User: The target is a putative gamma-glutamylcyclotransferase from Penicillium.

Target sequence: MEYYFFYGSLMDRPKLAKILENPGWHELHSAKIVGWDCKMWGEYPALVRGSPKDVIRGMAFEVRTSKERDSLIAYETAYESGAYELQDCIIDLDGRGRVSGKTFVWNGEFSSLRAGTFDLKDWKLNQEGF

Starting minibinder: MSNTIIDGLAVGEIEFNGETYTVQAALYRDDDEVLGLLLADSDGEPELFIYSSELSEENKELVLKAIKEAQ

Backbone model:
């Protein structure tokens, strides 16, 4: 069992349930990681190394099975194999302390990224508009 | 086991770039390789994450010793 840190569309519980092929309630914990920065690759957020004090807030999910792990990896690599890579990180769970875990980190050309921020509320509104 | 060490690690304070910090957590691998440290000042803020490649050998040795003693 291992925590994964989400900072993009997987923070939307309906989307997460669809990707996991499990319609139940999935526990997500408010969390942060330190030393990372977030850029944009088109519509997708892309995590890169930041300055040591940079902070990214997101949600943590406890991955319990290899099926869940494989489903998450498949989702994050659907457009281009190798664009994102799992990396080890320290995840600070709000009100629960720190755990080791993993997150998806940009593994493509840095020149493909541009400044911007991912906003889950805006992302959810765009999904509903289609 | 978890690769995170939180509070109670007997490292004390370490120096990084001329400043003094406490170790809040350490990220390490199965063979006791330090991957990085979460540092903070005495108030616990601001936090800094420093990769092992940016740490002195002295600081890495202190952390590894404390990890082994906590096991």
């Amino acid at each position: 069992m291992e925590y994964y840190f989400f900072y993009g569309s997987l923070m939307d519980r309906p989307k997460l349930a669809k990707i996991l092929e499990n319609p139940g309630w999935h526990e997500l914990h408010s969390a942060k990681i330190v030393g990372w920065d977030c850029k944009m690759w088109g519509e997708y957020p892309a995590l890169v190394r930041g300055s040591p004090k940079d902070v990214i807030r997101g949600m943590a999910f406890e991955v319990r099975t290899s099926k869940e792990r494989d489903s998450l990896i498949a989702y994050e690599t659907a457009y281009e194999s190798g664009a994102y890579e799992l990396q080890d990180c320290i995840i600070d769970l709000d009100g629960r302390g720190r755990v080791s875990g993993k997150t998806f980190v940009w593994n493509g050309e840095f020149s493909s990224l541009r400044a911007g921020t991912f906003d889950l509320k805006d992302w959810k509104l765009n999904q509903e508009g289609f | 086991m978890s690769n995170t060490i939180i509070d109670g690690l007997a490292v004390g304070e370490i120096e990084f770039n001329g400043e003094t910090y406490t170790v809040q957590a350490a990220l390490y691998r199965d063979d006791d390789e330090v991957l990085g440290l979460l540092l903070a000042d005495s108030d616990g803020e601001p936090e800094l994450f420093i990769y092992s490649s940016e740490l002195s050998e002295e600081n890495k040795e202190l952390v590894l010793k404390a990890i082994k003693e906590a096991q």

The structures and outcomes discussed here are computed predictions, plausible but unconfirmed by measurement.

Binder Thr4, on strand 1, grazes target Ser100, and Leu48, on strand 5, rests against target Pro52 and Lys53. Does T4I with L48E weaken binding?

Expert: Yes, predicted binding falls sharply. Ile4 still grazes Ser100, while Glu48 keeps both neighbours and adds a salt bridge to Lys53. That bridge may not repay the cost of partly burying a charge, but this variant cannot separate the edits.

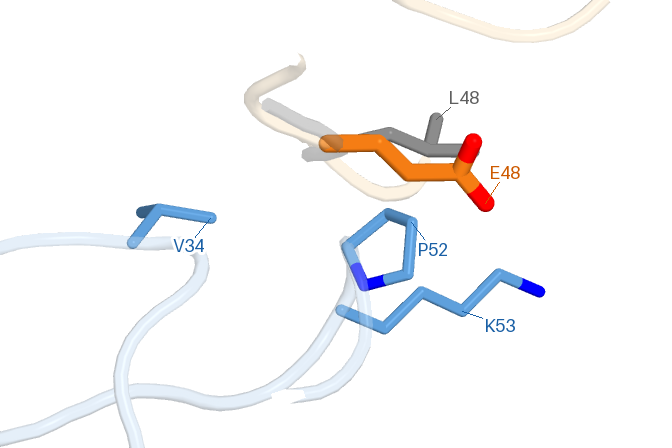
L48E beside target Val34, Pro52 and Lys53, with the old side chain gray, the new one orange and target residues blue. Dashes in these pictures mark polar contacts in a single prediction; the text counts only contacts that most of the models share.

User: On binder strand 3, Ala26 brushes target Ile90, and Leu27 lies across target Asp88, Cys89 and Ile90. Would A26I with L27Y bind better or worse than the incumbent, still the starting design?

Expert: Much worse, by prediction. No reliable bound arrangement emerges, perhaps because the larger side chains do not fit.

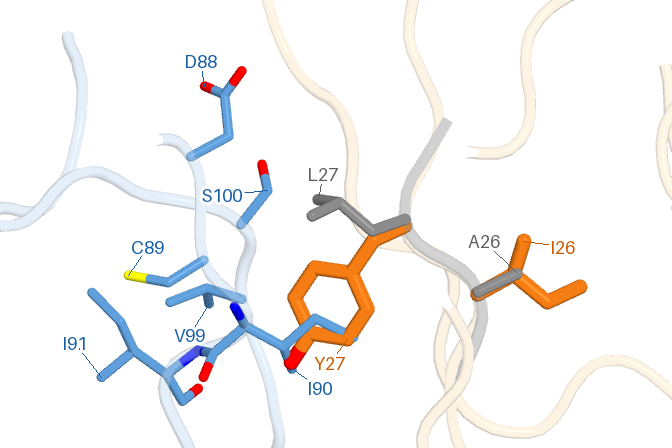
L27Y and A26I laid onto the earlier pose, near target Asp88, Cys89, Ile90 and Ser100.

User: Statement: L48I, replacing the leucine against target Pro52 and Lys53, would impair recognition. True?

Expert: Not true; predicted recognition stays steady, and the incumbent stands. Ile48 meets the same residues, so either branched hydrocarbon seems acceptable.

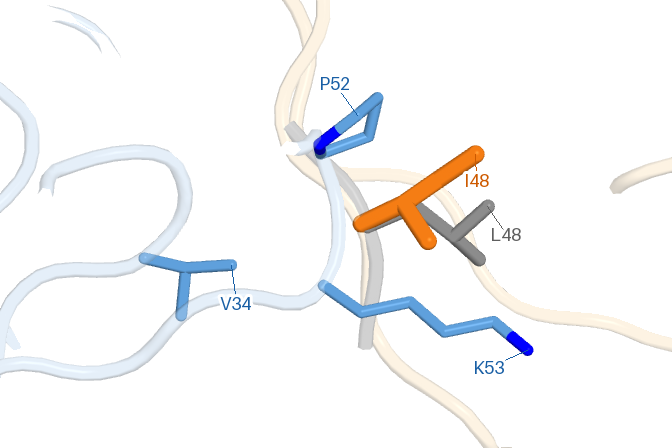
L48I beside target Val34, Pro52 and Lys53.

User: I only have budget for variants that improve binding. Does L27F, replacing the leucine on target Asp88, Cys89 and Ile90, qualify?

Expert: It doesn't; computed binding drops steeply, and the binder cannot be placed with confidence. An aromatic ring here is harmful by itself, probably because it is too bulky or rigid.

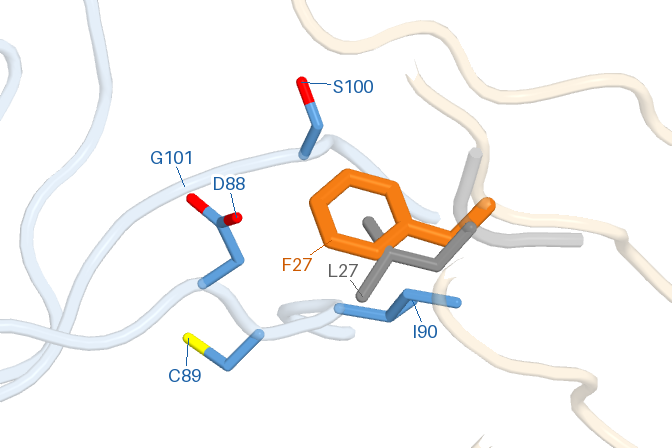
L27F near target Asp88, Cys89, Ile90 and Ser100.

User: Is L48M, again changing the leucine on target Pro52 and Lys53, an upgrade or a downgrade?

Expert: A predicted upgrade, and the new incumbent. Met48 keeps both contacts, while binder Asn3 gains a backbone hydrogen bond to target Ser100 and binder Leu35 reaches target Asp88. Flexible, unbranched methionine may let the binder settle more snugly.

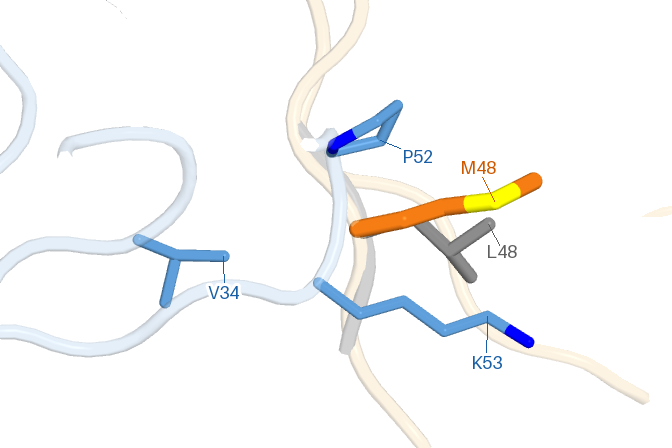
L48M beside target Val34, Pro52 and Lys53.

User: On strand 3, binder Gln24 and Ala25 skim target Arg98, with Ala25 also brushing Ile90. Leu35, on strand 4, meets target Asp88, and Tyr51, on strand 5, meets target Arg49. Does the Q24L, A25L, L35E and Y51W variant hold on more tightly?

Expert: Seemingly not; its modelled grip loosens greatly. Leu24 still skims Arg98, Leu25 presses on Ile90 and Arg98, and Glu35 pairs with Arg49. Trp51 contacts target Trp36, Arg49 and the Gly35 backbone. However, binder Asn3 and Ile5 lose contacts along target Arg98 to Ser100, so added bulk may lift that edge.

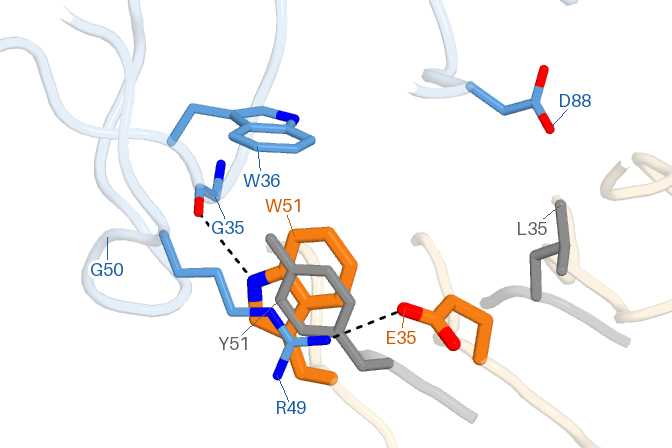
Y51W and L35E with target Gly35, Trp36, Arg49 and Asp88.

User: On strand 3, binder Ala26 brushes target Ile90, and Arg29 forms a salt bridge with target Asp88. Does A26Q with R29Q weaken binding?

Expert: Yes, it is expected to, severely. Gln26 remains marginal and Gln29 finds no lasting partner. The lost charge pair may contribute, though neither edit is tested alone.

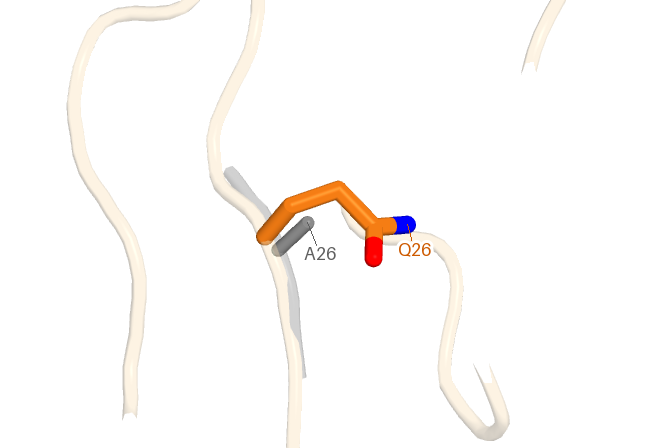
A26Q, with no target residue close enough to draw.

User: Binder Phe49, on strand 5, covers target Val34 and Ile90 and shares a backbone hydrogen bond with target Pro52. Would F49N bind better or worse than the incumbent?

Expert: Far worse, as modelled. Asn49 keeps the Pro52 bond, touches Val34 and hydrogen-bonds to its backbone, but leaves Ile90. In this pose, the new bond apparently cannot replace the ring's hydrophobic cover.

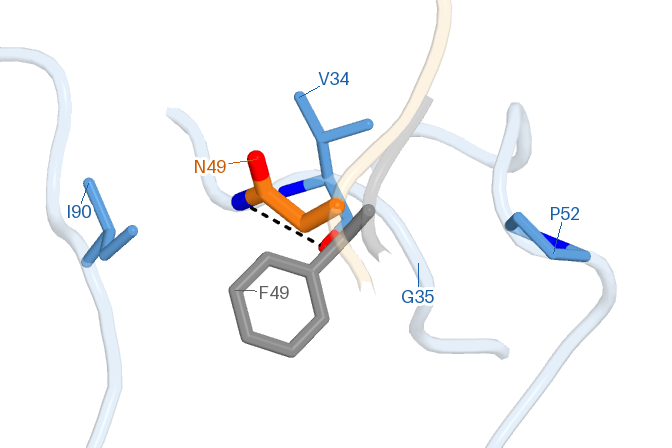
F49N with target Val34, Gly35, Pro52 and Ile90.

User: Binder Ile5, on strand 1, nestles among target Ile90, Arg98, Val99 and Ser100, while Met48 meets target Pro52 and Lys53. Statement: I5S with M48F would impair recognition. True?

Expert: Not true; computed recognition holds level, and neither edit is kept. Ser5 only grazes Ser100, Phe48 keeps methionine's partners, and binder Gln24 hydrogen-bonds to target Arg98. Gains and losses may cancel.

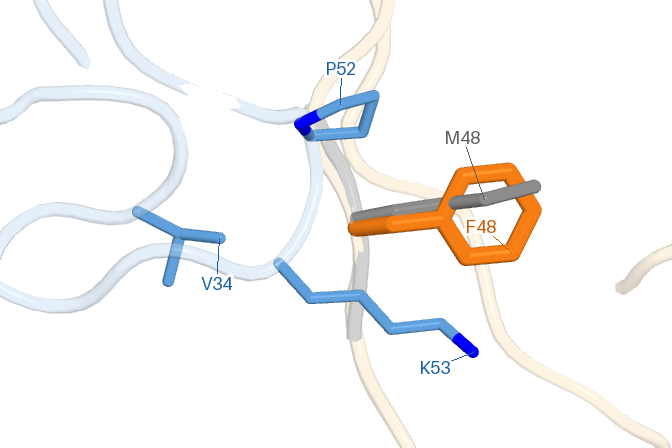
M48F beside target Val34, Pro52 and Lys53.

User: Binder Thr4 grazes target Ser100, and loop residue Glu54 forms a salt bridge with target Arg49. Does T4I with E54A qualify for my budget?

Expert: It doesn't; predicted binding is flat. Neither new residue holds a contact, so that bridge looks dispensable. The apparent tolerance of T4I also points to L48E as the earlier problem.

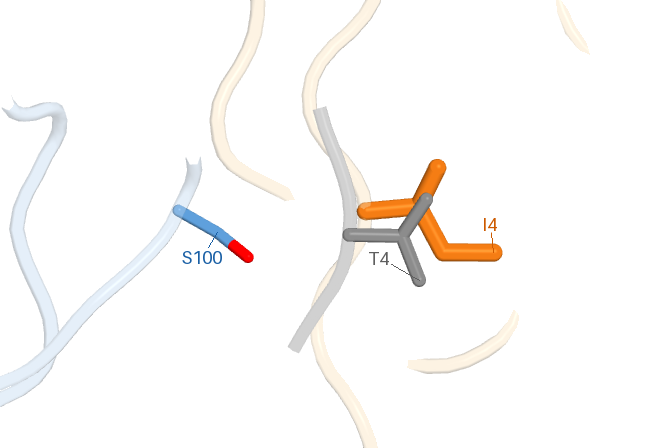
T4I near target Ser100.

User: Binder Gln24 skims target Arg98, and Tyr51 leans on target Arg49. Is Q24E with Y51H an upgrade or a downgrade?

Expert: An upgrade in the predictions, so both edits join the incumbent. Glu24 forms a salt bridge with Arg98, and His51 stays against Arg49. The added charge pair is a plausible cause, though the smaller ring could also help.

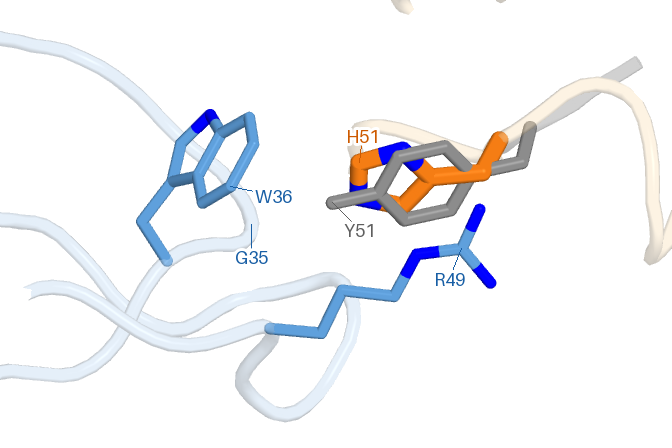
Y51H with target Gly35, Trp36 and Arg49.

User: Binder Leu27 contacts target Asp88, Cys89, Ile90 and Ser100, while Phe49 contacts target Val34, Ile90 and the Pro52 backbone. Does the L27E and F49D variant hold on more tightly?

Expert: Seemingly not; its computed grip is far looser. The binder shifts, and Asp49 hydrogen-bonds with target Val34, Arg49 and Ile90. Glu27 bonds to Ser100 but sits near the negative Asp88, which loses its bridge to binder Arg29. Repulsion and acids against a hydrophobic patch probably outweigh the new bonds.

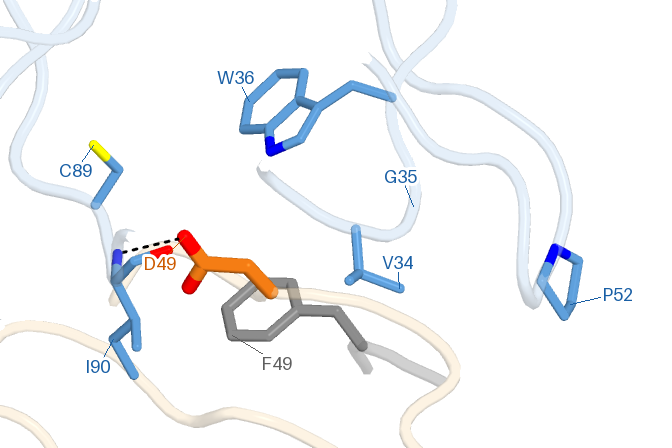
F49D with target Val34, Trp36, Pro52, Cys89 and Ile90.

User: Binder Tyr28 and Asp32, on strands 3 and 4, have no regular target partners. Loop residue Pro46 touches target Lys53, and Phe49 still meets target Val34, Ile90 and Pro52. Does combining Y28V, D32G, P46Y and F49N weaken binding?

Expert: No, it is predicted to strengthen it, and this variant becomes the incumbent. Val28 and Gly32 stay out of contact, while Tyr46 spans target Pro52 and Lys53. The binder shifts, letting Asn49 pair backbones with target Val34, hydrogen-bond to Arg49 and the Val34 and Ile90 backbones, and touch Trp36. Since F49N alone hurts an earlier incumbent, the accompanying changes may favor a pose that suits asparagine.

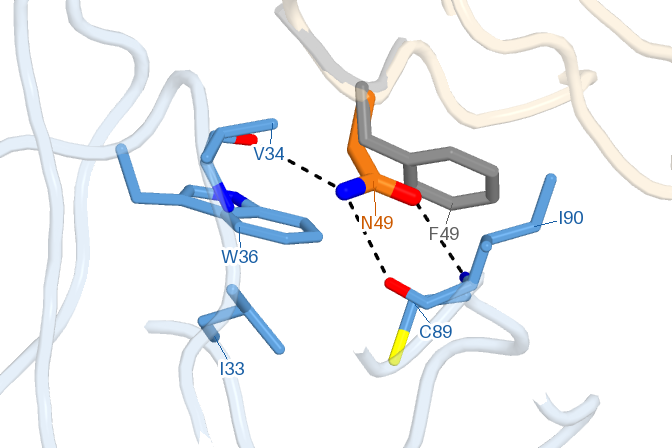
F49N with the old binder laid onto the new pose, near target Val34, Trp36 and Ile90.

User: Binder Tyr46 covers target Pro52 and Lys53, and Met48 now meets target Gly35, Arg49, Ser51 and Pro52. Asn49 bonds to target Val34, Ile90 and Arg49, the arginine that also pairs with binder Glu54. Would Y46W, M48S, N49D and E54Q together bind better or worse?

Expert: Much worse than the incumbent, by prediction. Trp46 retains only Lys53, Ser48 only Pro52, and Gln54 scarcely reaches Arg49. Asp49 keeps its backbone pairing but loses the additional Val34 bond and its contact with target Trp36. Reduced packing and loss of the amide's hydrogen-bond donor may both matter.

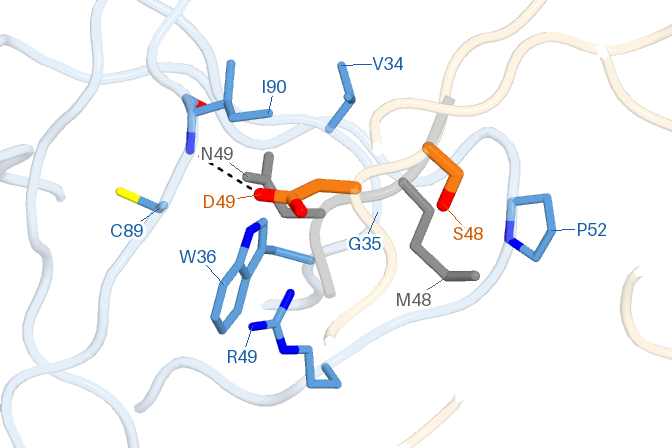
N49D and M48S with target Val34, Trp36, Arg49, Pro52 and Ile90.

User: Binder Ile5 sits against target Ile90 and Arg98 to Ser100, and Glu47, on strand 5, forms a salt bridge with that arginine. Statement: I5T with E47W would impair recognition. True?

Expert: True, modelled recognition is badly impaired. Thr5 keeps only Ile90 and Ser100. Trp47 trades the bridge for contact with target Val34 and Ile90 and a backbone bond to Pro52. Both edits withdraw from Arg98, which may explain the loss.

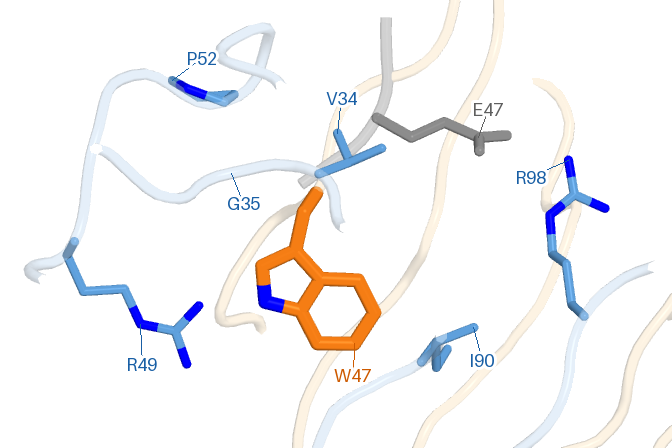
E47W with target Val34, Pro52, Ile90 and Arg98.

User: Binder Ile5 rests on target Arg98 and its neighbours, Ala25 brushes it, and Glu24 and Glu47 pair with its charge. Does combining I5T, E24A, A25N and E47D qualify for my budget?

Expert: It doesn't; expected binding plunges. In a shifted pose, Thr5 and Asn25 hydrogen-bond to Arg98, Ala24 loses contact, and Asp47 merely grazes target Val34 and Pro52. Neutral hydrogen bonds seem poor substitutes for packing and salt bridges here.

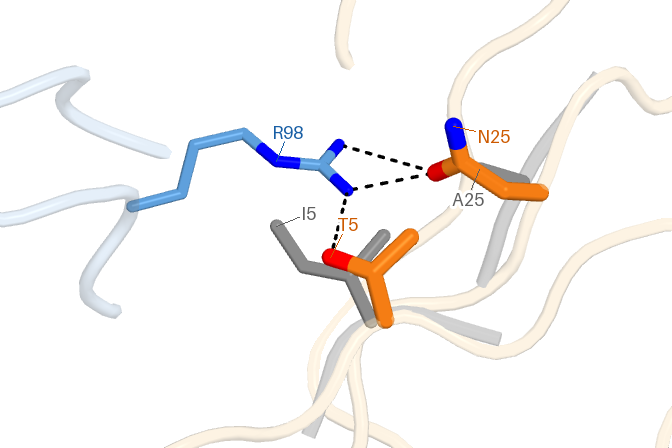
I5T and A25N near target Arg98, with the old binder laid onto the new pose.

User: Binder Leu38, on strand 4, lies against target Arg98. Is L38Y an upgrade or a downgrade?

Expert: A large predicted downgrade. There is no dependable pose from which to read contacts, but the ring may crowd this spot.

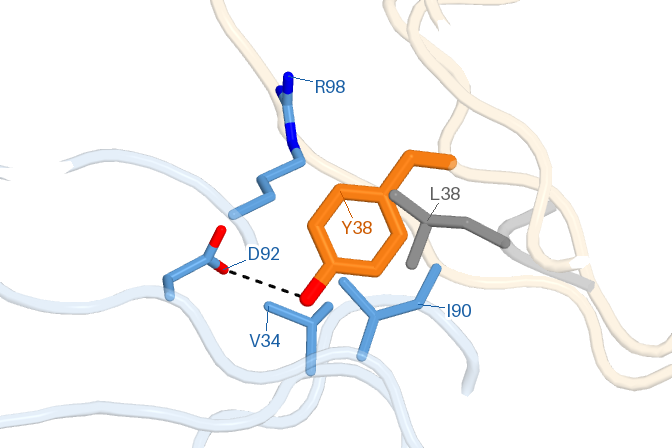
L38Y near target Val34, Ile90, Asp92 and Arg98.

User: Which design is best overall, and what does this target want?

Expert: The incumbent, carrying Q24E, Y28V, D32G, P46Y, L48M, F49N and Y51H, has a confidently modelled interface and is predicted to bind far better than the start.

Final sequence: MSNTIIDGLAVGEIEFNGETYTVEAALVRDDGEVLGLLLADSDGEYEMNIHSSELSEENKELVLKAIKEAQ

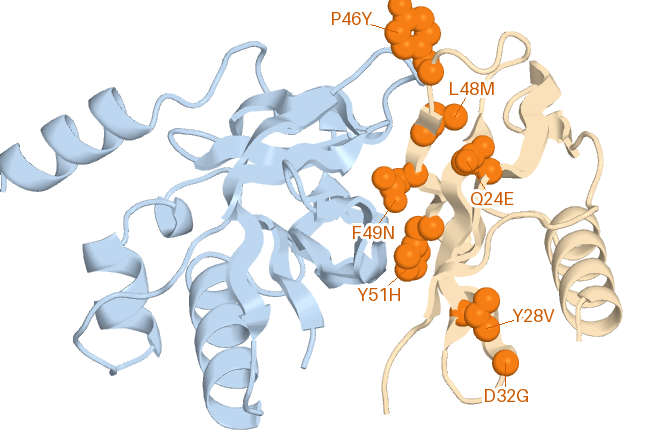
The final complex, with the target pale blue, the binder pale orange and side chains that differ from the start as orange spheres.

The predictions favor aliphatic side chains around target Ile90 and Arg98, supplied by binder Leu27, Leu38 and Ile5, although one variant tolerates losing Ile5. They also favor glutamates at binder positions 24 and 47 to pair with that arginine.

Along the target loop around Pro52, they favor flexible, hydrophobic Met48, joined by Tyr46. Binder position 49 depends on context: phenylalanine covers target Val34 and Ile90 in the original pose, whereas asparagine bonds to their backbones in the shifted one.

They disfavor aromatic rings at binder positions 27 and 38 and, less certainly because those edits come in groups, acids at 27, 48 or 49 and changes that strip contacts from target Arg98.